Side-chain swaps in a nanobody against ribosome-binding factor A

The starting design was a nanobody (VHH) modelled against ribosome-binding factor A from Candidatus Enteromonas. All structures and outcomes here were computed, so every statement about binding is a prediction rather than a measurement.

Target sequence: MAERNGRIKSVIGKDIAEIVMKEIKNPHIGMVSINEVVVNSDYSEARVYVTFFGEGGEKAKLKELKKSEGFVRSRLASKVDLYKAPKVTFILDETFKKAASLEEALQKEQSDLDKLKGE

Starting nanobody: EVQLVESGGGLVQAGGSLRLSCAASGSNLRPRQQRWYRQAPGKQRELVASINNFEFAYYVDSVKGRFTISRDNAENTLYLQMNSLKPEDTAVYYCWDYTGYKGPSVYWGQGTQVTVSS

Predicted structure:
Amino acid sequence: MAERNGRIKSVIGKDIAEIVMKEIKNPHIGMVSINEVVVNSDYSEARVYVTFFGEGGEKAKLKELKKSEGFVRSRLASKVDLYKAPKVTFILDETFKKAASLEEALQKEQSDLDKLKGE
Amino acid sequence: EVQLVESGGGLVQAGGSLRLSCAASGSNLRPRQQRWYRQAPGKQRELVASINNFEFAYYVDSVKGRFTISRDNAENTLYLQMNSLKPEDTAVYYCWDYTGYKGPSVYWGQGTQVTVSS
């Protein structure tokens, strides 16, 4: 059961990523990476974690992308063999930025990387 | 825990090509996102390219059309094919793994030197 859910999540995730990359053309959003898709147990909702490339404005870019959630759901419905396509919700994924920023502050330069490798 | 080791750097003439490799080892070998960064002398480390779990790639403008990020899941290895190299590409290149969205999950390699002579 866990492997089947993972496979379905992977298919939904790939389809969503393809729709976003090929069919959402909005210069105010820029490039988007789909980092993870979390589908609930009855497949009614797909939470889609995204990262925007480029400087600032992540909240504004997310707001613009969220206007397309219904469009993405409709396009997904034509691609998946499910009774009802999941509701698509885009969520900003900033966790890696916090980890990367903290690591940079603790390490500071090339010389600090050797300490972490000793662990 | 993940360990990353870069290789494939070296000295090359402008216009030449190099292929960088980043071999991953450890307990979690399915990262959500992988990147190449570079750091030139006297400059801050900068993003070069990114690839996500669905194999969609992003490139900074200065390398678009010249560099290609890819990966081999069977070998747990990330690649950067660098063509039409310019002296401005001279830097230490680092690979970077993001293995999840919860807790500390970012790993860096040690870096590999790329030097492009004019």

Residues are numbered sequentially along each chain, without an antibody numbering scheme. In CDR1, binder R32 formed a salt bridge with target E36, and binder Q33 hydrogen-bonded to the target's strand residues S33 and N35. In CDR2, binder N52 hydrogen-bonded to the backbone of target I34, while binder F54 and F56 lay along the target helix bearing G13, K14, A17, E18 and M21. Binder R35, L47, S50 and Y58 surrounded the target's loop residue F53. CDR3 and framework W108 covered a second target helix, at F96, A99 and E103. Every swap below was in the binder, and each mutant was built on the running best.

The predicted effect of Y58->L on binding was neutral. The CDR2 tyrosine had rested against target M31 and F53, and leucine kept both and added target M21. A smaller hydrophobic side chain apparently served this greasy patch equally well. The starting design remained the running best.

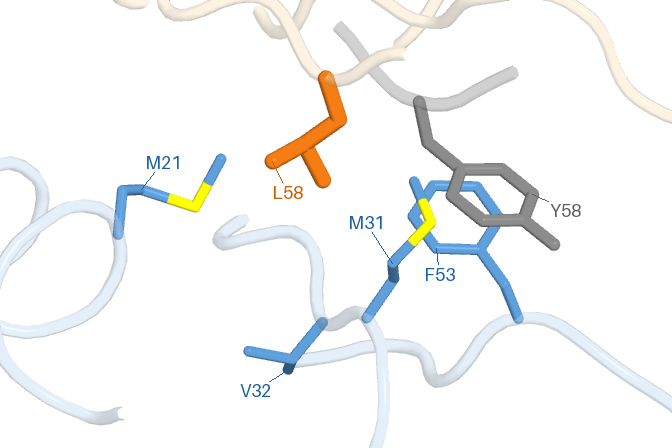
Y58->L beside target M21, M31 and F53, with the old side chain gray, the new one orange and target residues blue. In every panel, a dashed line is a polar contact in that particular model; the discussion ignores those that don't recur across predictions.

With Y98->G, binding would probably have been about unchanged. This CDR3 tyrosine had hydrogen-bonded to target D93 and leaned on target F96, which glycine only grazed. New contacts may have compensated, since binder R32 gained a salt bridge with target D93 and binder Y58 a hydrogen bond to the backbone of target V32. The swap was not kept.

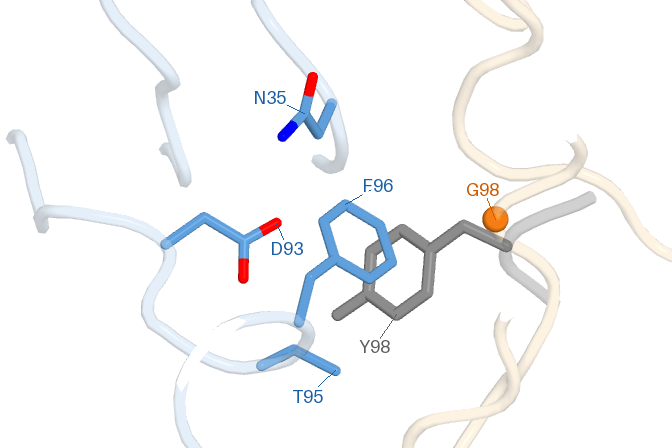
Y98->G near target D93, T95 and F96.

The S50->K change seemed to hurt predicted binding badly. The CDR2 serine had sat against target F53, and with lysine the complex could not be modelled reliably. Burying a charge beside an aromatic ring, with no acidic partner, was a likely cost. Serine stayed.

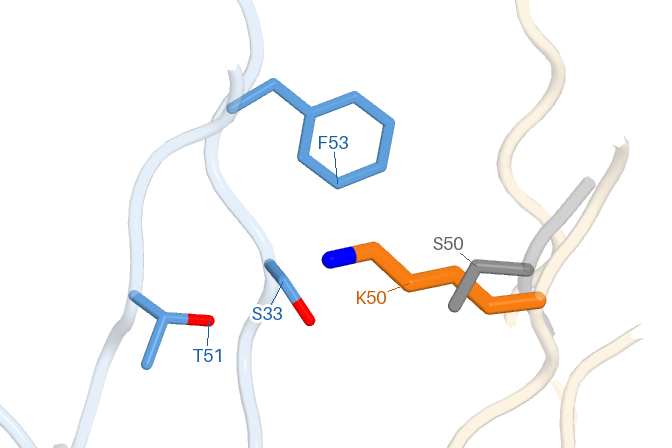
S50->K near target S33, T51 and F53.

Following Q33->H, the target was expected to be bound worse than by the running best. Glutamine had hydrogen-bonded to target S33 and N35, and the mutant had no trustworthy placement. A rigid imidazole perhaps could not reproduce the reach and geometry of the flexible amide, which was retained.

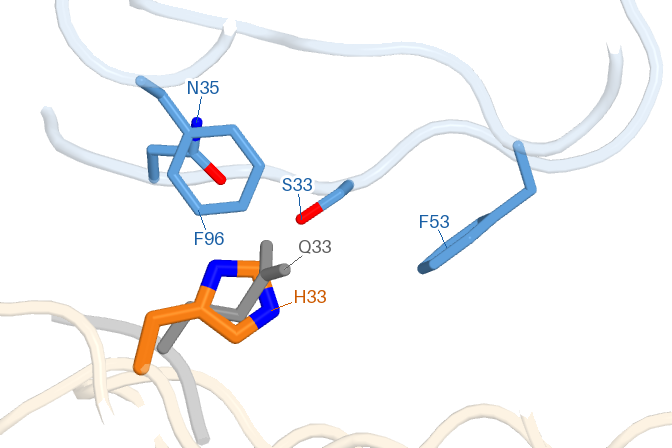
Q33->H near target S33 and N35.

Against the running best, Y101->R likely won on binding. The CDR3 tyrosine had only brushed target E36 and V38. Arginine formed a salt bridge with target E36 and lay against target Y49 and T95, suggesting that a long, positive side chain suited this acidic spot. This mutant became the running best.

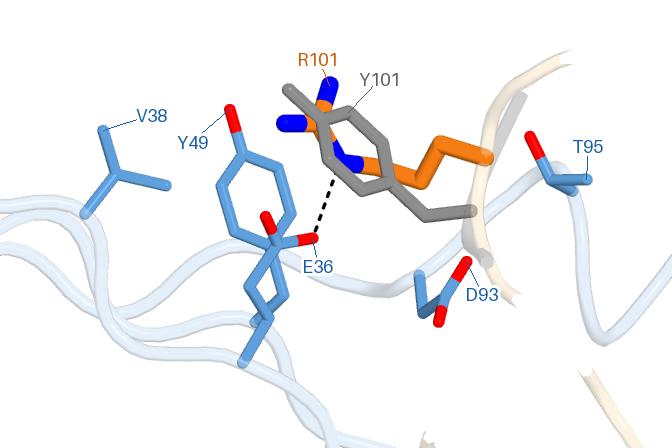
Y101->R among target E36, V38, Y49, D93 and T95.

F56->V was annotated as reducing predicted affinity. Phenylalanine had spanned target A17, E18 and M21, whereas valine reached only M21. Neighbouring binder F54 also lost contact with target I34. Thinner coverage of the helix probably explained the loss, and the swap was not kept.

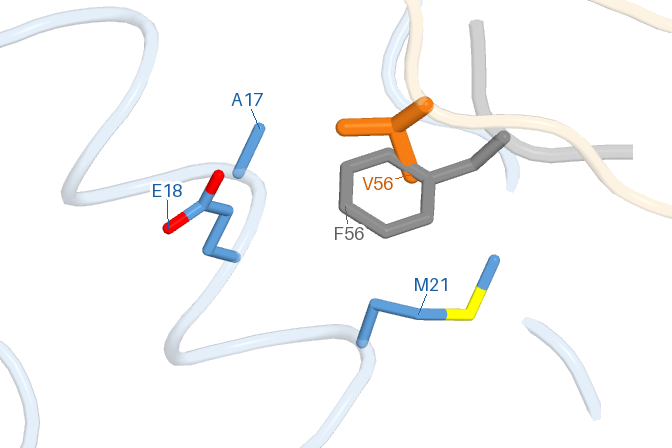
F56->V beside target A17, E18 and M21.

The predicted effect of R32->S + S50->F + F54->Y + F56->V on binding was positive. Binder S32 gave up the salt bridge with target E36 but still touched target N35. Where serine had met only target F53, binder F50 also reached target M21, M31 and S33, plausibly filling a largely hydrophobic hollow. Binder Y54 added a hydrogen bond to the backbone of target V37, and binder V56 now spanned target A17, E18 and M21. Valine had been unfavourable alone, so its setting may have mattered. No single swap could be credited, and all four were carried forward.

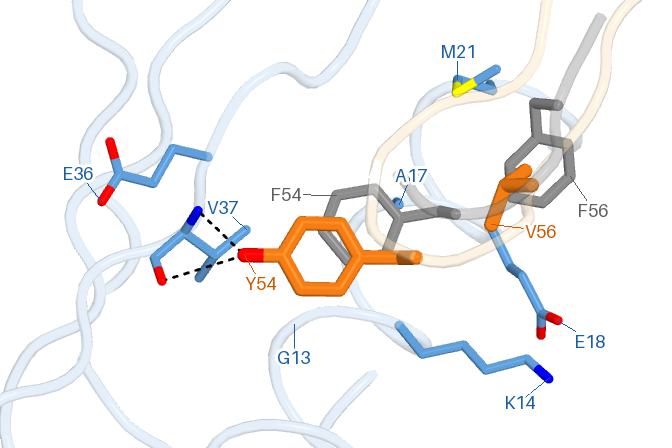
F54->Y and F56->V near target G13, K14, A17, E18, M21 and V37.

With F50->L + Y54->L + Y58->S + Y98->I, binding would probably have been severely compromised. Binder L50 lost target M21, binder L54 touched only target G13, and binder S58 traded target M31 for M21. Binder I98 kept contact with target F96 but none of the tyrosine's hydrogen bonds. Removing four rings at once likely left the interface underfilled, though the blame could not be divided. The mutant was dropped.

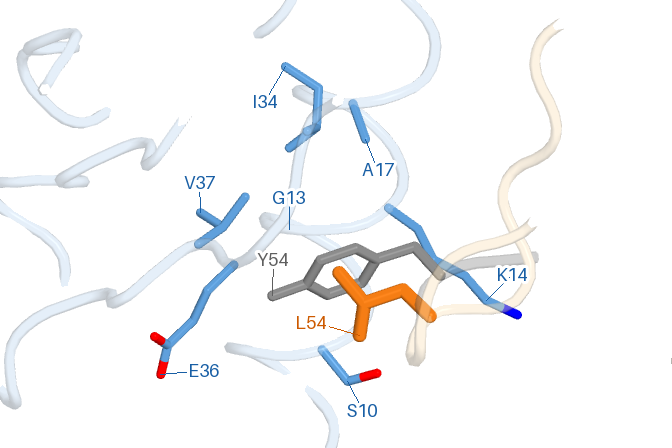
Y54->L near target G13, K14, A17 and V37.

The N52->R + Y54->S + V56->A + Y98->F change seemed to hurt predicted binding greatly. No dependable model of the complex emerged. The swaps replaced the asparagine that had bonded to target I34, shrank both side chains facing the target helix around A17, and removed the hydroxyl near target D93 and T95. Any of these could have contributed, and none was kept.

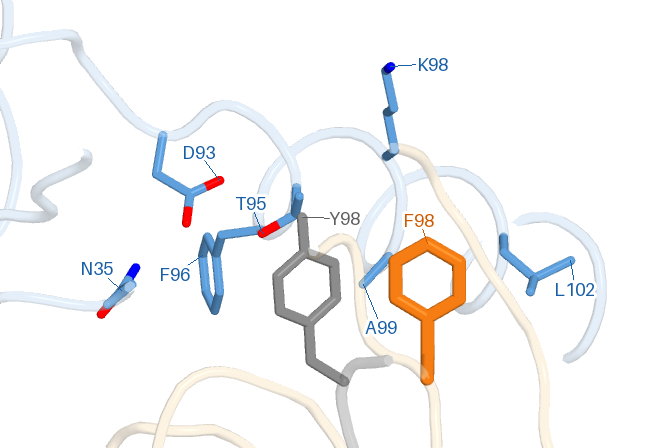
Y98->F near target N35, D93, T95 and F96.

Following Y58->Q, the target was expected to be bound better than by the running best. Tyrosine by then touched only target M31. Glutamine kept that contact, lay against target M21 and hydrogen-bonded to its backbone. Leucine had also reached M21 without a gain, albeit in an earlier background, so the amide's bond was the likelier benefit. This mutant became the running best.

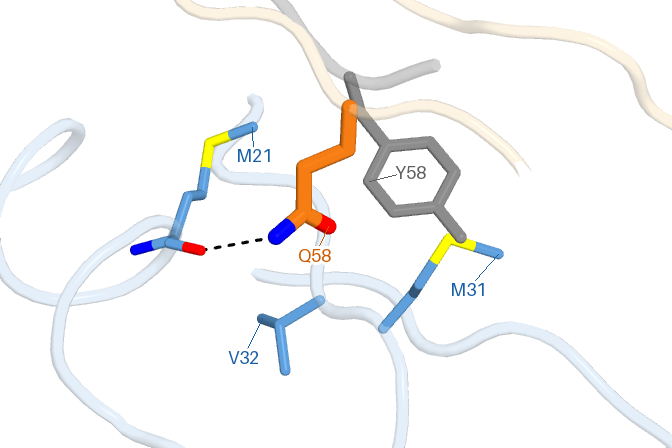
Y58->Q beside target M21, M31 and V32.

Against the running best, N52->L likely lost on binding. Leucine touched target M21 and I34 but could not make asparagine's hydrogen bond to the I34 backbone, and binder Y54 slipped away from target A17. An exposed strand backbone appeared to need a polar partner more than extra hydrophobic contact. Asparagine stayed.

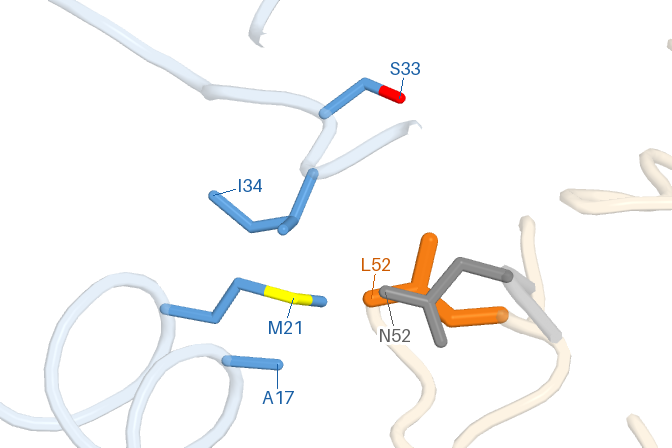
N52->L near target A17, M21, S33 and I34.

V106->E was annotated as sharply reducing predicted affinity. The CDR3 valine had nestled against target A99, A100 and E103, while glutamate made no lasting contact. Binder S32 and Y98 also lost target N35. A carboxylate was presumably ill suited to two alanines and repelled by target E103, and the swap was discarded.

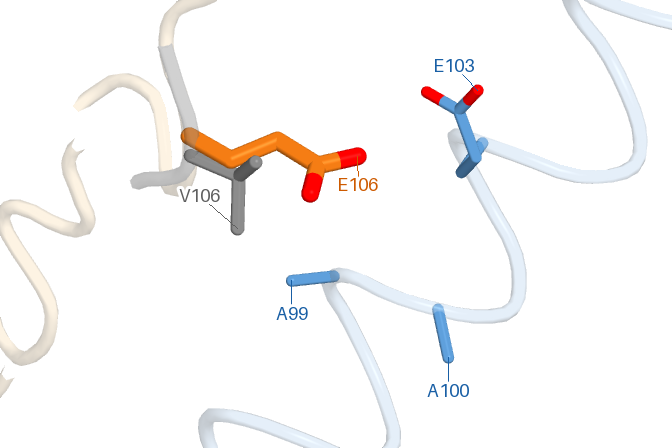
V106->E beside target A99, A100 and E103.

The predicted effect of R35->Y + N52->M + Y98->H + R101->T on binding was strongly negative. The mutant could not be placed on the target with any certainty. The original side chains had supplied a contact with target F53, hydrogen bonds to target I34, D93 and T95, and the salt bridge with target E36. Changing so many polar anchors together may have been the cause. The running best stood.

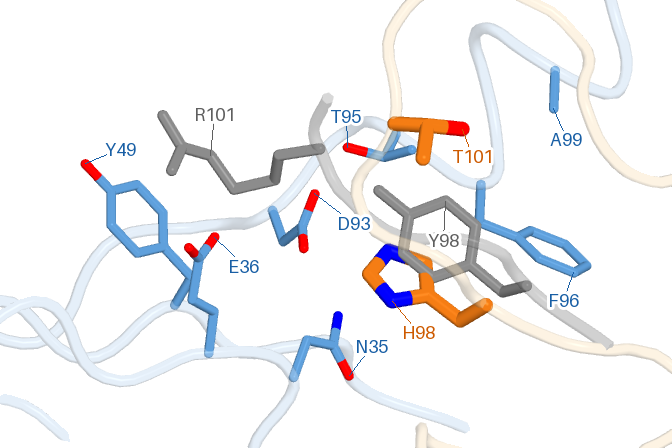
Y98->H and R101->T near target N35, E36, Y49, D93 and F96.

With N53->R, binding would probably have been left about the same. The CDR2 asparagine had skimmed target N35, and arginine did little more, skimming target E36 as well. A positive charge merely near an acid, with no salt bridge, appeared to add nothing. The swap was not kept.

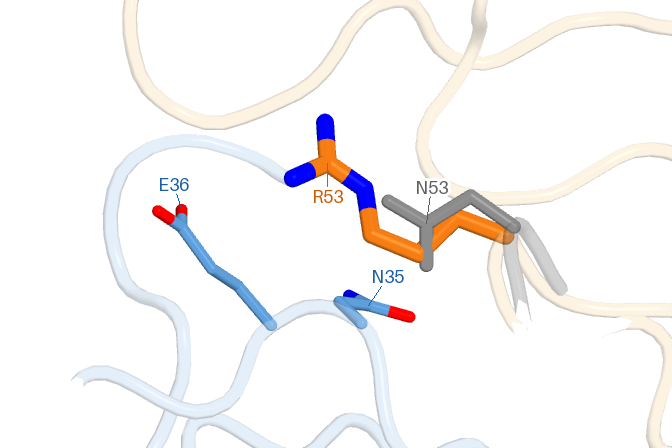
N53->R near target N35 and E36.

The K102->R change seemed to make no real difference to predicted binding. Neither side chain held a contact with the target at this CDR3 position, and the charge was conserved. Lysine stayed.

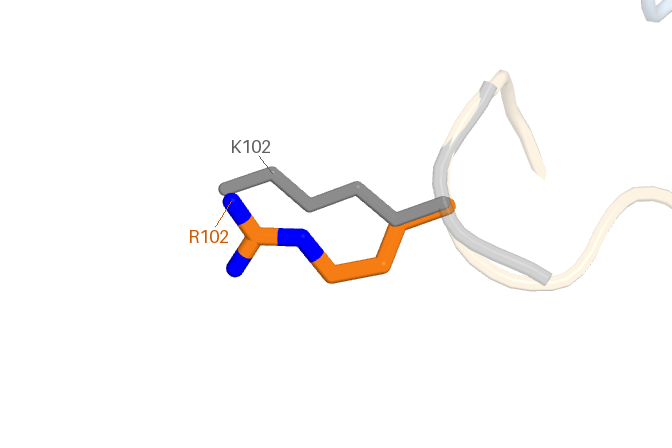
K102->R, with no target residue close enough to be drawn.

Following Y54->F, the target was expected to be bound about as well as by the running best. Phenylalanine lost the hydrogen bond to the backbone of target V37 but still covered target G13, K14, A17 and V37. This suggested that the ring mattered more than its hydroxyl. Tyrosine was retained.

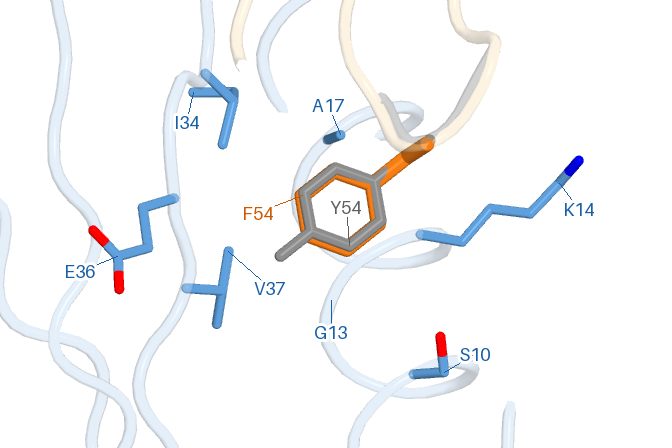
Y54->F near target G13, K14, A17 and V37.

Against the running best, R101->V likely lost on binding. Arginine had formed a salt bridge with target E36 and rested against target Y49 and D93, whereas valine made only glancing contact with target E36, D93 and T95. Like the original tyrosine, it lacked a positive charge, which supported the salt bridge as arginine's advantage. The swap was dropped.

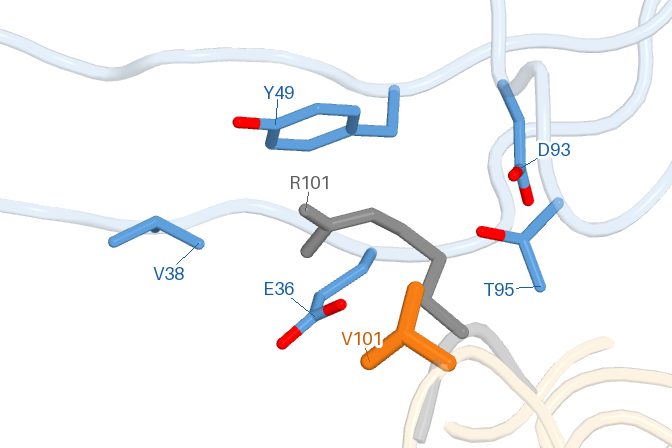
R101->V among target E36, Y49, D93 and T95.

The best design overall carried R32->S + S50->F + F54->Y + F56->V + Y58->Q + Y101->R. It was predicted to bind far better than the start, and its interface was modelled with confidence.

Final nanobody: EVQLVESGGGLVQAGGSLRLSCAASGSNLRPSQQRWYRQAPGKQRELVAFINNYEVAQYVDSVKGRFTISRDNAENTLYLQMNSLKPEDTAVYYCWDYTGRKGPSVYWGQGTQVTVSS

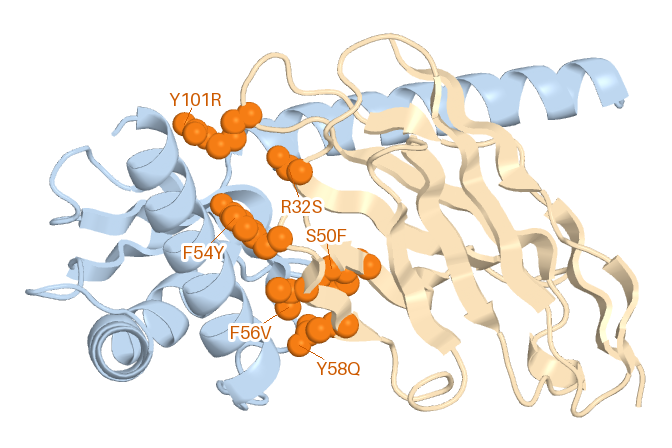
The final complex, with the target pale blue, the binder pale orange and the side chains that differ from the start as orange spheres.

The predictions favored a binder that combined well-placed polar groups with hydrophobic cover. Along the target's strands, they favored glutamine at binder 33 for target S33 and N35, asparagine at binder 52 for the I34 backbone, and arginine at binder 101 for E36. Glutamine at binder 58 suited the backbone of target M21. Either aromatic ring served at binder 54, over target G13 to A17, and a small hydrophobic residue at binder 106 suited target A99 and A100. Phenylalanine at binder 50, facing target M21 and F53, and valine at binder 56 were favored only as part of a group of swaps. Binder Y98 made several bonds near target D93, although it had been dispensable in the starting design, and arginine at binder 53 or 102 brought no gain.

The predictions disfavored lysine beside target F53, an acid beside target E103, and shrinking binder 56 on its own. They also disfavored histidine at binder 33, hydrophobic replacements at binder 52 or 101, and stripping several rings or polar anchors at once.